The starting design was an antibody Fv modelled against a short chain dehydrogenase-like proteobacteria domain-containing protein from Erythrobacteraceae. Its light chain (LC) covered a target strand, the following loop and part of a helical face, where the heavy chain (HC) joined it. Every structure and binding effect described here was computed, not measured.

Target sequence: MGEARHVDWECQRDLPQGALNAHTFFVSQMLPIVREAIEDAACLSLTVALPPAGSDHDGWRKSLAGDLARTYAPKRVNIAGGEPGAALDRVLDYLKDAPGVTGHYVQAHD

Starting design: VH: EVQLVQSGAEVKKPGASVKVSCKASGFSFTSGLFHWVRQRPGQGLEWIGWINVENGDTMFDPKFQGKARITVDASISTAYLELSRLRSDDTAVYYCSRLLSRYWGQGTLVTVSS VL: AVVMTQTPLSLPVTLGQPASISCKSSQSPLQSNYNQIVNWFQQRPGQSPKRLIYLIKNLTSGVPDRFSGSGSGTDFTLKISRVEAEDLGVYYCWQLLDLRATFGQGTKLEIK

Folding the sequences together gives this model.
């Protein structure tokens, strides 16, 4: 059995309303866990899945994905967005095995 | 190589206090949580509390509030658990853990006997 | 206080057969201002706990892929697709929610 090299972390709740409040929640509640997971030497890539949000959240989600990817290069870090279900699962499966794909915010549709 | 090395076994009388250490090595980071966990003989795991290495914030299970104190010395990457007013039912193995509990100390047996 | 209820508490199993352990939280993460973390641990007698699964479904490196984790909300499951002799021991679910952690009671996996 080989070692697990990819981490998926799906957020289990809605984020607070408003882009500033949601960004604050991520930094305070999720980012420390993301860091602990990605800093494990066995982890080569990580995707955080967030619930769907309006386009006013795109800025902070994209910027955070980029900052994490640059900080932890050559490990890959991406953020996915979407409702739990098949569409999100397809995005997560794509990001898991996509060499060179890092620093992106990818939204699931359907 | 990440290691968590705990201090040695302790024998205490009821009413005494004990302080257990957990030294982390093999990684260099200034954030994350040290967790302390208890396991009494023949029983399951009980979470005691955590300390945030970066800022010293702590949180405890309510049954340990006021009984347990958790501190950290970041300069030597060491966390401490202090238990006060020990009773015989505090006899247990005490563990520390780190990195989303990826790594665990070897355990410290604290025996409280009259 | 949050309670994690494991079922079953004792799980006799035949080698080579699947096993499934359920864990239910008394509190939904939808009613929390904090995010939910769920891990699974294995403990053999006289040893420290070993993390098997973290963040609901991610295998810890070195853990065989016959282990899997799933779940959401208040319901979580650990599965072993084919039990081997080395899998015997006690399994715990664990949740961090509202800044506090809670272990389940443990499930002892043993050979019939």

Binder residues carry HC or LC and are numbered sequentially along each chain; residues without a prefix belong to the target. LC I37 and LC L55 rested against W9 and I33, while LC Y54, LC K57 and LC N58 lined the strand from V7 to E10. CDR-L1 reached Q12, R13 and the helical residues F25, Q29 and M30. From CDR-H3, HC L100 lay against I33, E36 and A37, and HC R102 formed a salt bridge with D40. This design was the first baseline.

In silico, the affinity of the HC S31->Y variant was on par with the baseline, so serine stayed. This CDR-H1 serine had no stable target contact. Tyrosine reached R35, but without evident benefit.

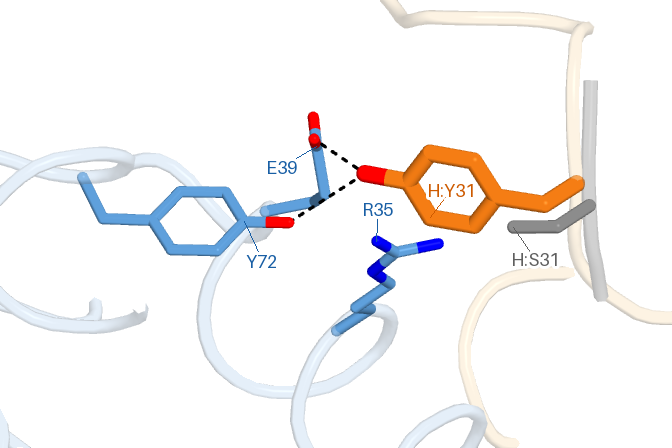
HC S31->Y is shown with R35, E39 and Y72, with the old side chain gray, the new one orange and target residues blue. Dashes in these pictures mark polar contacts in a single prediction; the text counts only contacts that most of the models share.

Binding was evaluated for HC S31->I, which was predicted to help. Isoleucine lay against R35, E36 and E39, and HC E54 gained a salt bridge to R35. Charged side chains have hydrocarbon stems, and a compact, branched residue may have fitted these better than tyrosine's ring. This variant became the baseline.

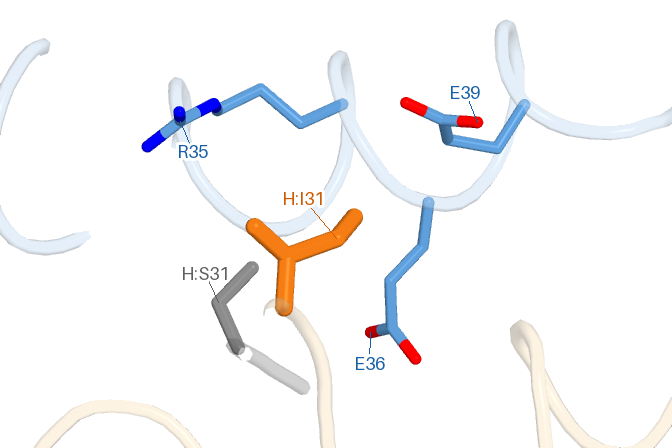
HC S31->I is shown with R35, E36 and E39.

With HC Y103->R/LC S32->F/LC N58->K in place, predicted binding was far worse. HC Y103 had only grazed D40, but LC S32 had made a backbone hydrogen bond with R13, and LC N58 had touched V7 and bonded to the backbone of D8. The variant could not be placed reliably, leaving the cause unresolved.

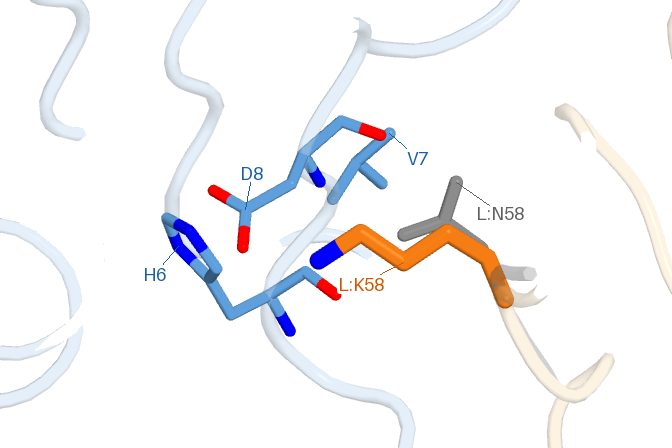
LC N58->K is shown with H6, V7 and D8, overlaid on the earlier design's pose.

The LC P29->G/LC S32->I/LC T60->E variant showed greatly reduced binding in the model. The original residues had supplied the R13 hydrogen bond and glancing contacts with Q12, R13 and A4. Replacing proline with glycine may have loosened CDR-L1, but no dependable structure emerged to support this.

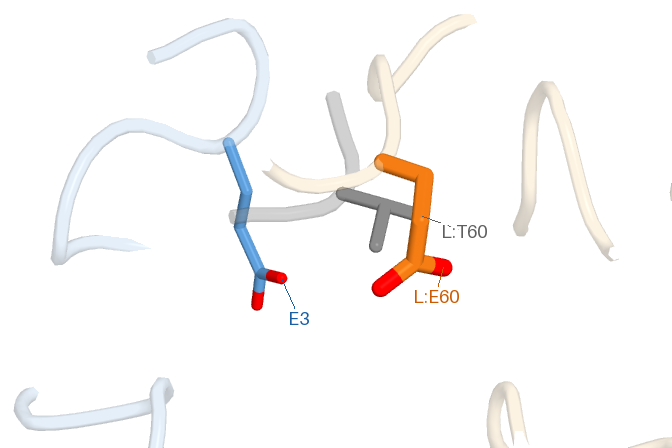
LC T60->E is shown with E3.

LC L55->S pushed predicted binding sharply downward. This CDR-L2 leucine had rested on W9, and the variant had no trustworthy placement. A small polar serine probably could not cover tryptophan's broad ring as leucine had.

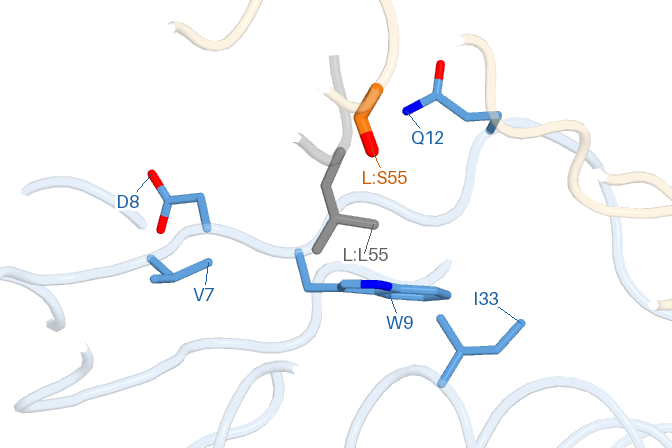
LC L55->S is shown with V7, D8, W9, Q12 and I33.

The computed affinity of the LC L55->G variant fell far below the baseline, again without a reliable pose. Glycine removed the side chain that met W9 without adding a hydroxyl, suggesting that lost hydrophobic bulk was the problem it shared with serine.

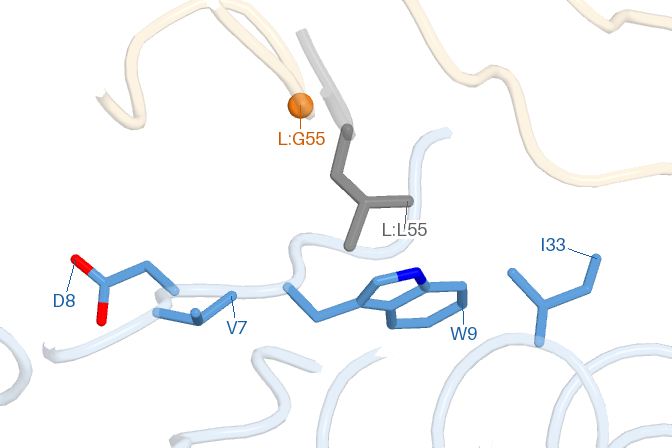
LC L55->G is shown with V7, D8, W9 and I33.

Binding was modelled for LC P29->E/LC S32->K/LC V38->P, which hurt it severely. LC K32 kept the backbone bond with R13, while the other two new residues made no lasting contact. LC Y34 gained F25 and LC L96 gained I33, but HC I31 lost E36, LC N35 lost F25 and LC Q36 lost Q12. Removing one proline and adding another may have reshaped CDR-L1 and shifted the interface.

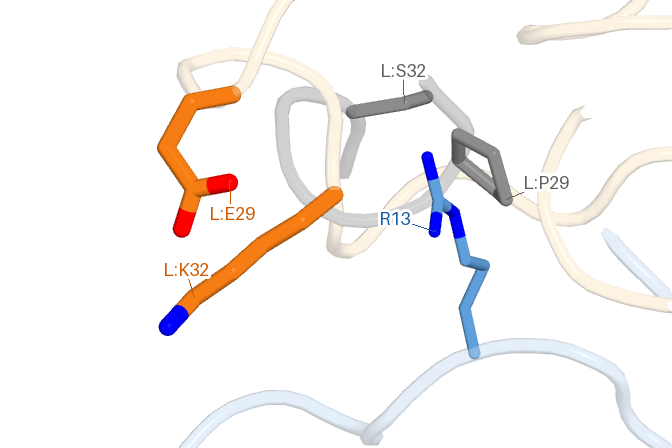
LC S32->K and LC P29->E are shown with R13, with the old binder overlaid on the new pose.

With HC E54->I/HC L100->Y/LC N58->S, the Fv was expected to bind far worse. The replaced residues had provided the R35 salt bridge, packing against I33, E36 and A37, and contacts with V7 and D8. Isoleucine cannot form a salt bridge, and tyrosine may have crowded the helix, but the pose was too uncertain to tell what mattered.

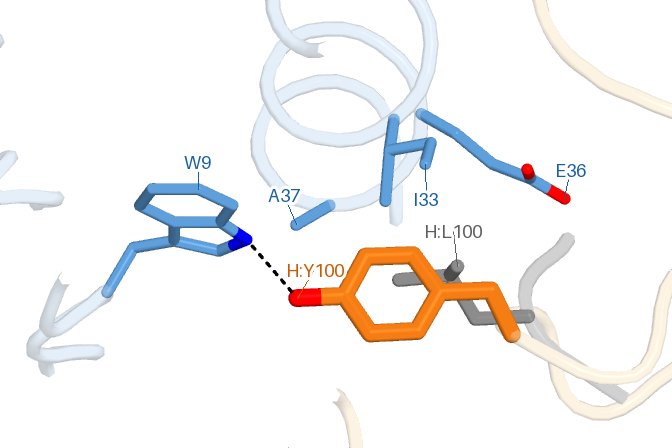
HC L100->Y is shown with W9, I33, E36 and A37.

The HC L100->G/LC L30->T/LC L55->S variant showed much weaker predicted binding and no convincing pose. The three leucines had covered the helix around I33, the loop at R13 and the strand at W9, respectively. Since LC L55->S had been very damaging alone, this said little about the other two substitutions.

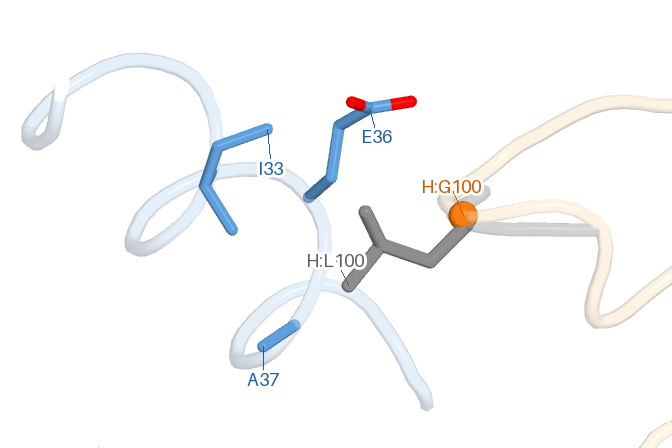
HC L100->G is shown with I33, E36 and A37, overlaid on the earlier design's pose.

LC Y34->A/LC N35->I/LC I56->L moved computed binding upward. LC I35 retained asparagine's contacts with W9, F25 and M30 and added R13 and Q29, plausibly because a nonpolar side chain suited this largely hydrophobic patch. LC A34 traded tyrosine's packing on Q29 for a backbone hydrogen bond with R13. LC L56 still touched Q12, although LC Q36 no longer did. No substitution was tested separately, and all three entered the baseline.

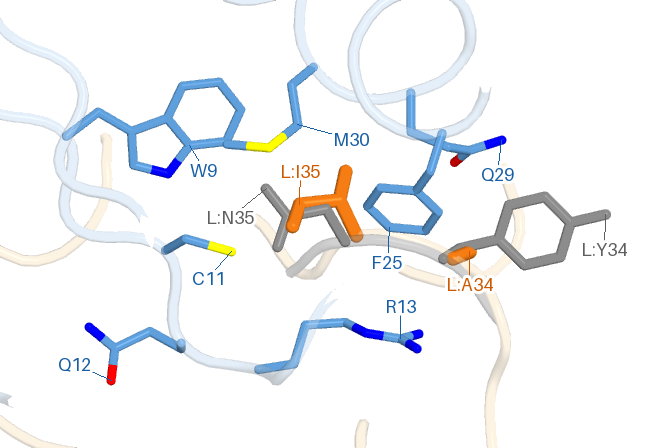
LC N35->I and LC Y34->A are shown with W9, R13, F25, Q29, M30 and neighbouring residues.

In silico, the HC L100->V/LC I35->H/LC Q36->L variant's affinity declined relative to that baseline. The shorter valine kept I33 and E36 but lost A37, and LC L36, like glutamine, made no stable contact. Histidine hydrogen-bonded to W9 and made a backbone bond with Q29, gaining C11 and Q12 but losing R13. Those bonds may not have repaid the cost of burying a polar ring, though valine could equally have been responsible.

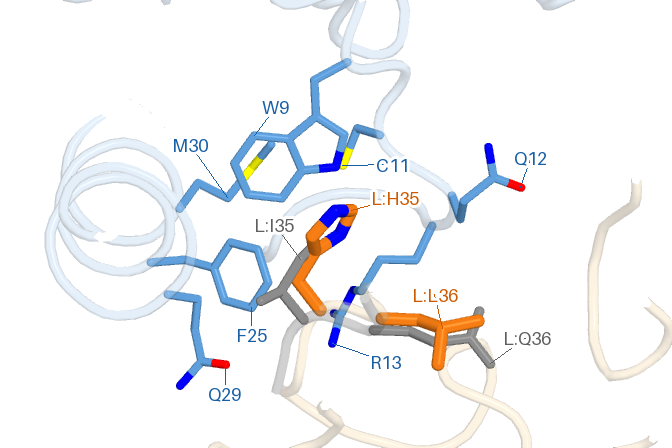
LC I35->H and LC Q36->L are shown with W9, C11, Q12, R13, F25, Q29 and M30.

When HC R102->S/LC I37->Q/LC L56->V was evaluated, predicted binding suffered badly. The old side chains had paired with D40, covered W9 and I33, and touched Q12, respectively. No reliable complex emerged. Losing the charge pair and placing an amide against a hydrophobic surface were both plausible causes.

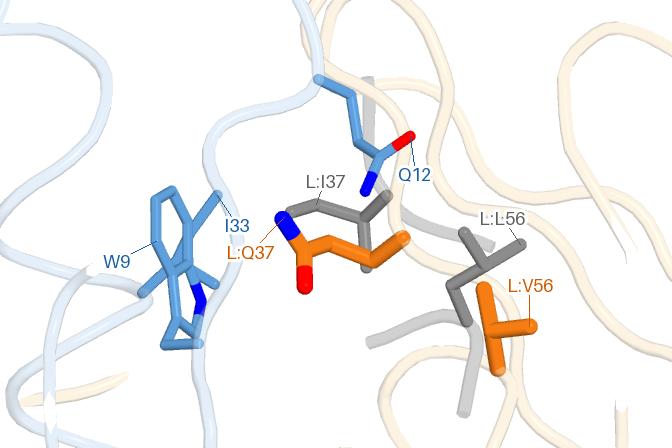
LC I37->Q and LC L56->V are shown with W9, Q12 and I33.

Carrying LC Y54->M/LC L59->M/LC S61->Y, the Fv was predicted to bind far worse. Two marginal contacts became firmer: LC M59 made a backbone-to-backbone hydrogen bond with A4, and LC Y61 settled against A42. However, LC M54 only brushed V7 and A37, whereas the framework tyrosine had packed against V7. The peripheral gains may not have compensated for that ring.

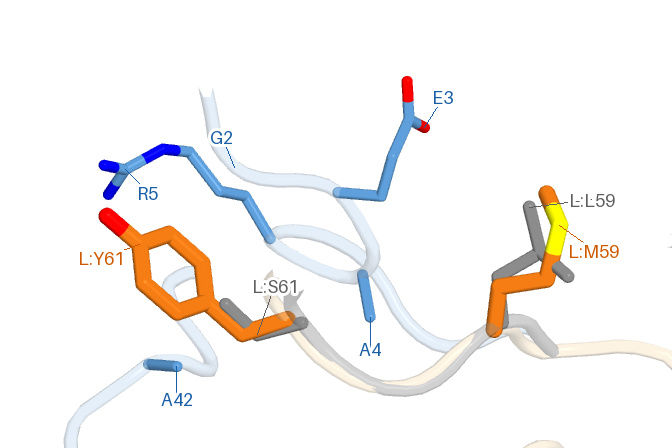
LC S61->Y and LC L59->M are shown with G2, E3, A4, R5 and A42.

The LC N58->W variant showed sharply reduced modelled binding. Tryptophan preserved the V7 contact and the bond to the D8 backbone, and added packing on D8. Elsewhere, HC L99 met E36, LC N33 bonded to R13 and LC R51 paired with D40, while LC S32 and LC A34 lost their backbone bonds with R13. The bulky ring may have displaced CDR-L1 indirectly, but the contacts did not clearly explain so large a drop.

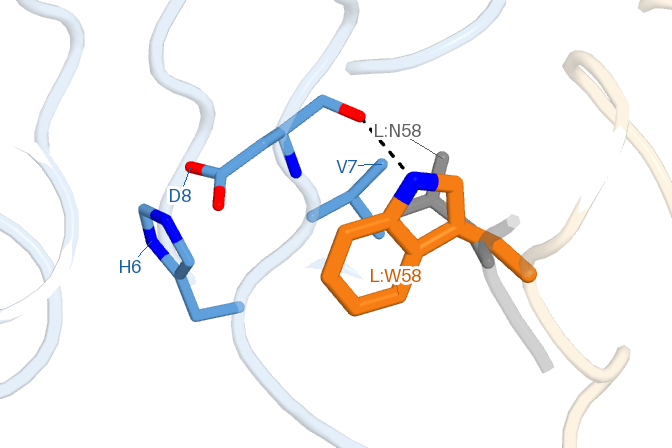
LC N58->W is shown with H6, V7 and D8.

LC I35->Y/LC Y54->R/LC L56->Y drove expected binding steeply downward. Large rings replaced the aliphatic residues at the W9, F25 and M30 patch and beside Q12, while a charge replaced the ring on V7. Crowding or misplaced charge could have contributed, but the new contacts could not be established.

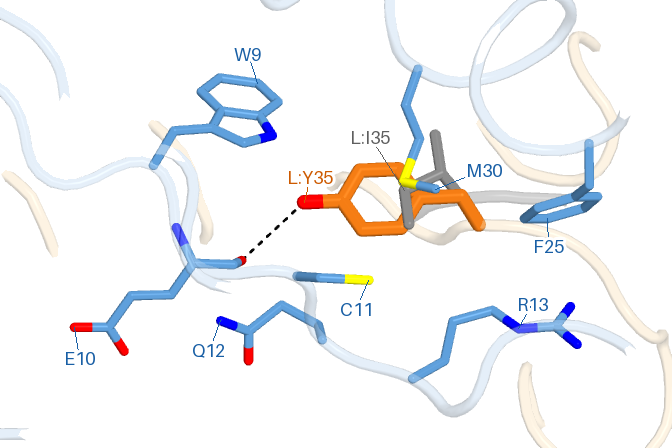
LC I35->Y is shown with W9, E10, C11, Q12, R13, F25 and M30.

The computed affinity of the LC L55->F variant declined from the baseline. Phenylalanine kept leucine's W9 contact and added V7, I33 and A37, and HC L99 gained a backbone bond with E36, so the contacts alone did not explain the loss. Taken with the larger losses for serine and glycine, it suggested a site that needed hydrophobic bulk but preferred leucine's size and shape.

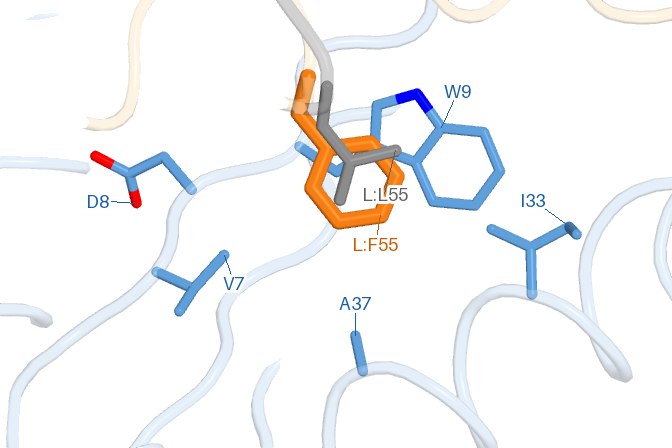
LC L55->F is shown with V7, D8, W9, I33 and A37.

The best design overall carried HC S31->I/LC Y34->A/LC N35->I/LC I56->L. Its predicted binding was far better than that of the starting design, and its interface was modelled with confidence.

Final design: VH: EVQLVQSGAEVKKPGASVKVSCKASGFSFTIGLFHWVRQRPGQGLEWIGWINVENGDTMFDPKFQGKARITVDASISTAYLELSRLRSDDTAVYYCSRLLSRYWGQGTLVTVSS VL: AVVMTQTPLSLPVTLGQPASISCKSSQSPLQSNAIQIVNWFQQRPGQSPKRLIYLLKNLTSGVPDRFSGSGSGTDFTLKISRVEAEDLGVYYCWQLLDLRATFGQGTKLEIK

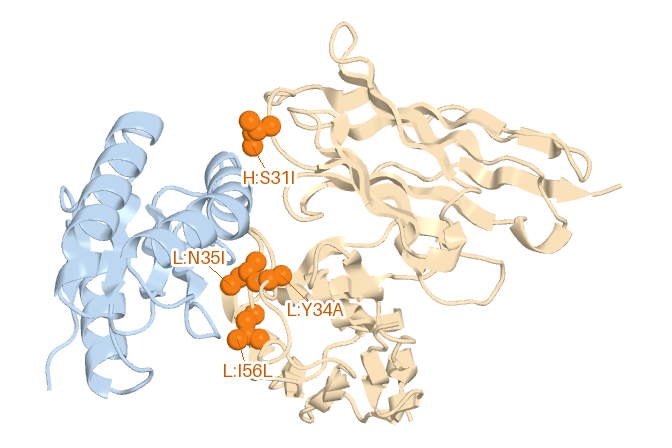
The whole final complex is shown with the target pale blue, the binder pale orange and the substituted side chains as orange spheres.

The predictions favored medium-sized aliphatic side chains across this target's hydrophobic face: LC L55 on W9, LC I37 on W9 and I33, LC I35 among W9, F25 and M30, and HC L100 along I33, E36 and A37. HC I31 extended that packing to R35 and E39, and LC L56 covered Q12. Of these preferences, only those for HC I31 and LC L55 rested on single substitutions.

Around this centre, the favored design kept complementary charges, pairing HC E54 with R35, HC R102 with D40 and LC K57 with E10. It also had aromatic LC Y54 on V7, the compact amide of LC N58 at the D8 backbone, and small residues, LC S32 and LC A34, making backbone bonds with R13. The predictions argued against shrinking or enlarging LC L55, putting a bulky ring in place of LC N58 and, less certainly, adding polarity to the centre or moving prolines in CDR-L1. Extra contacts alone did not ensure better predicted binding.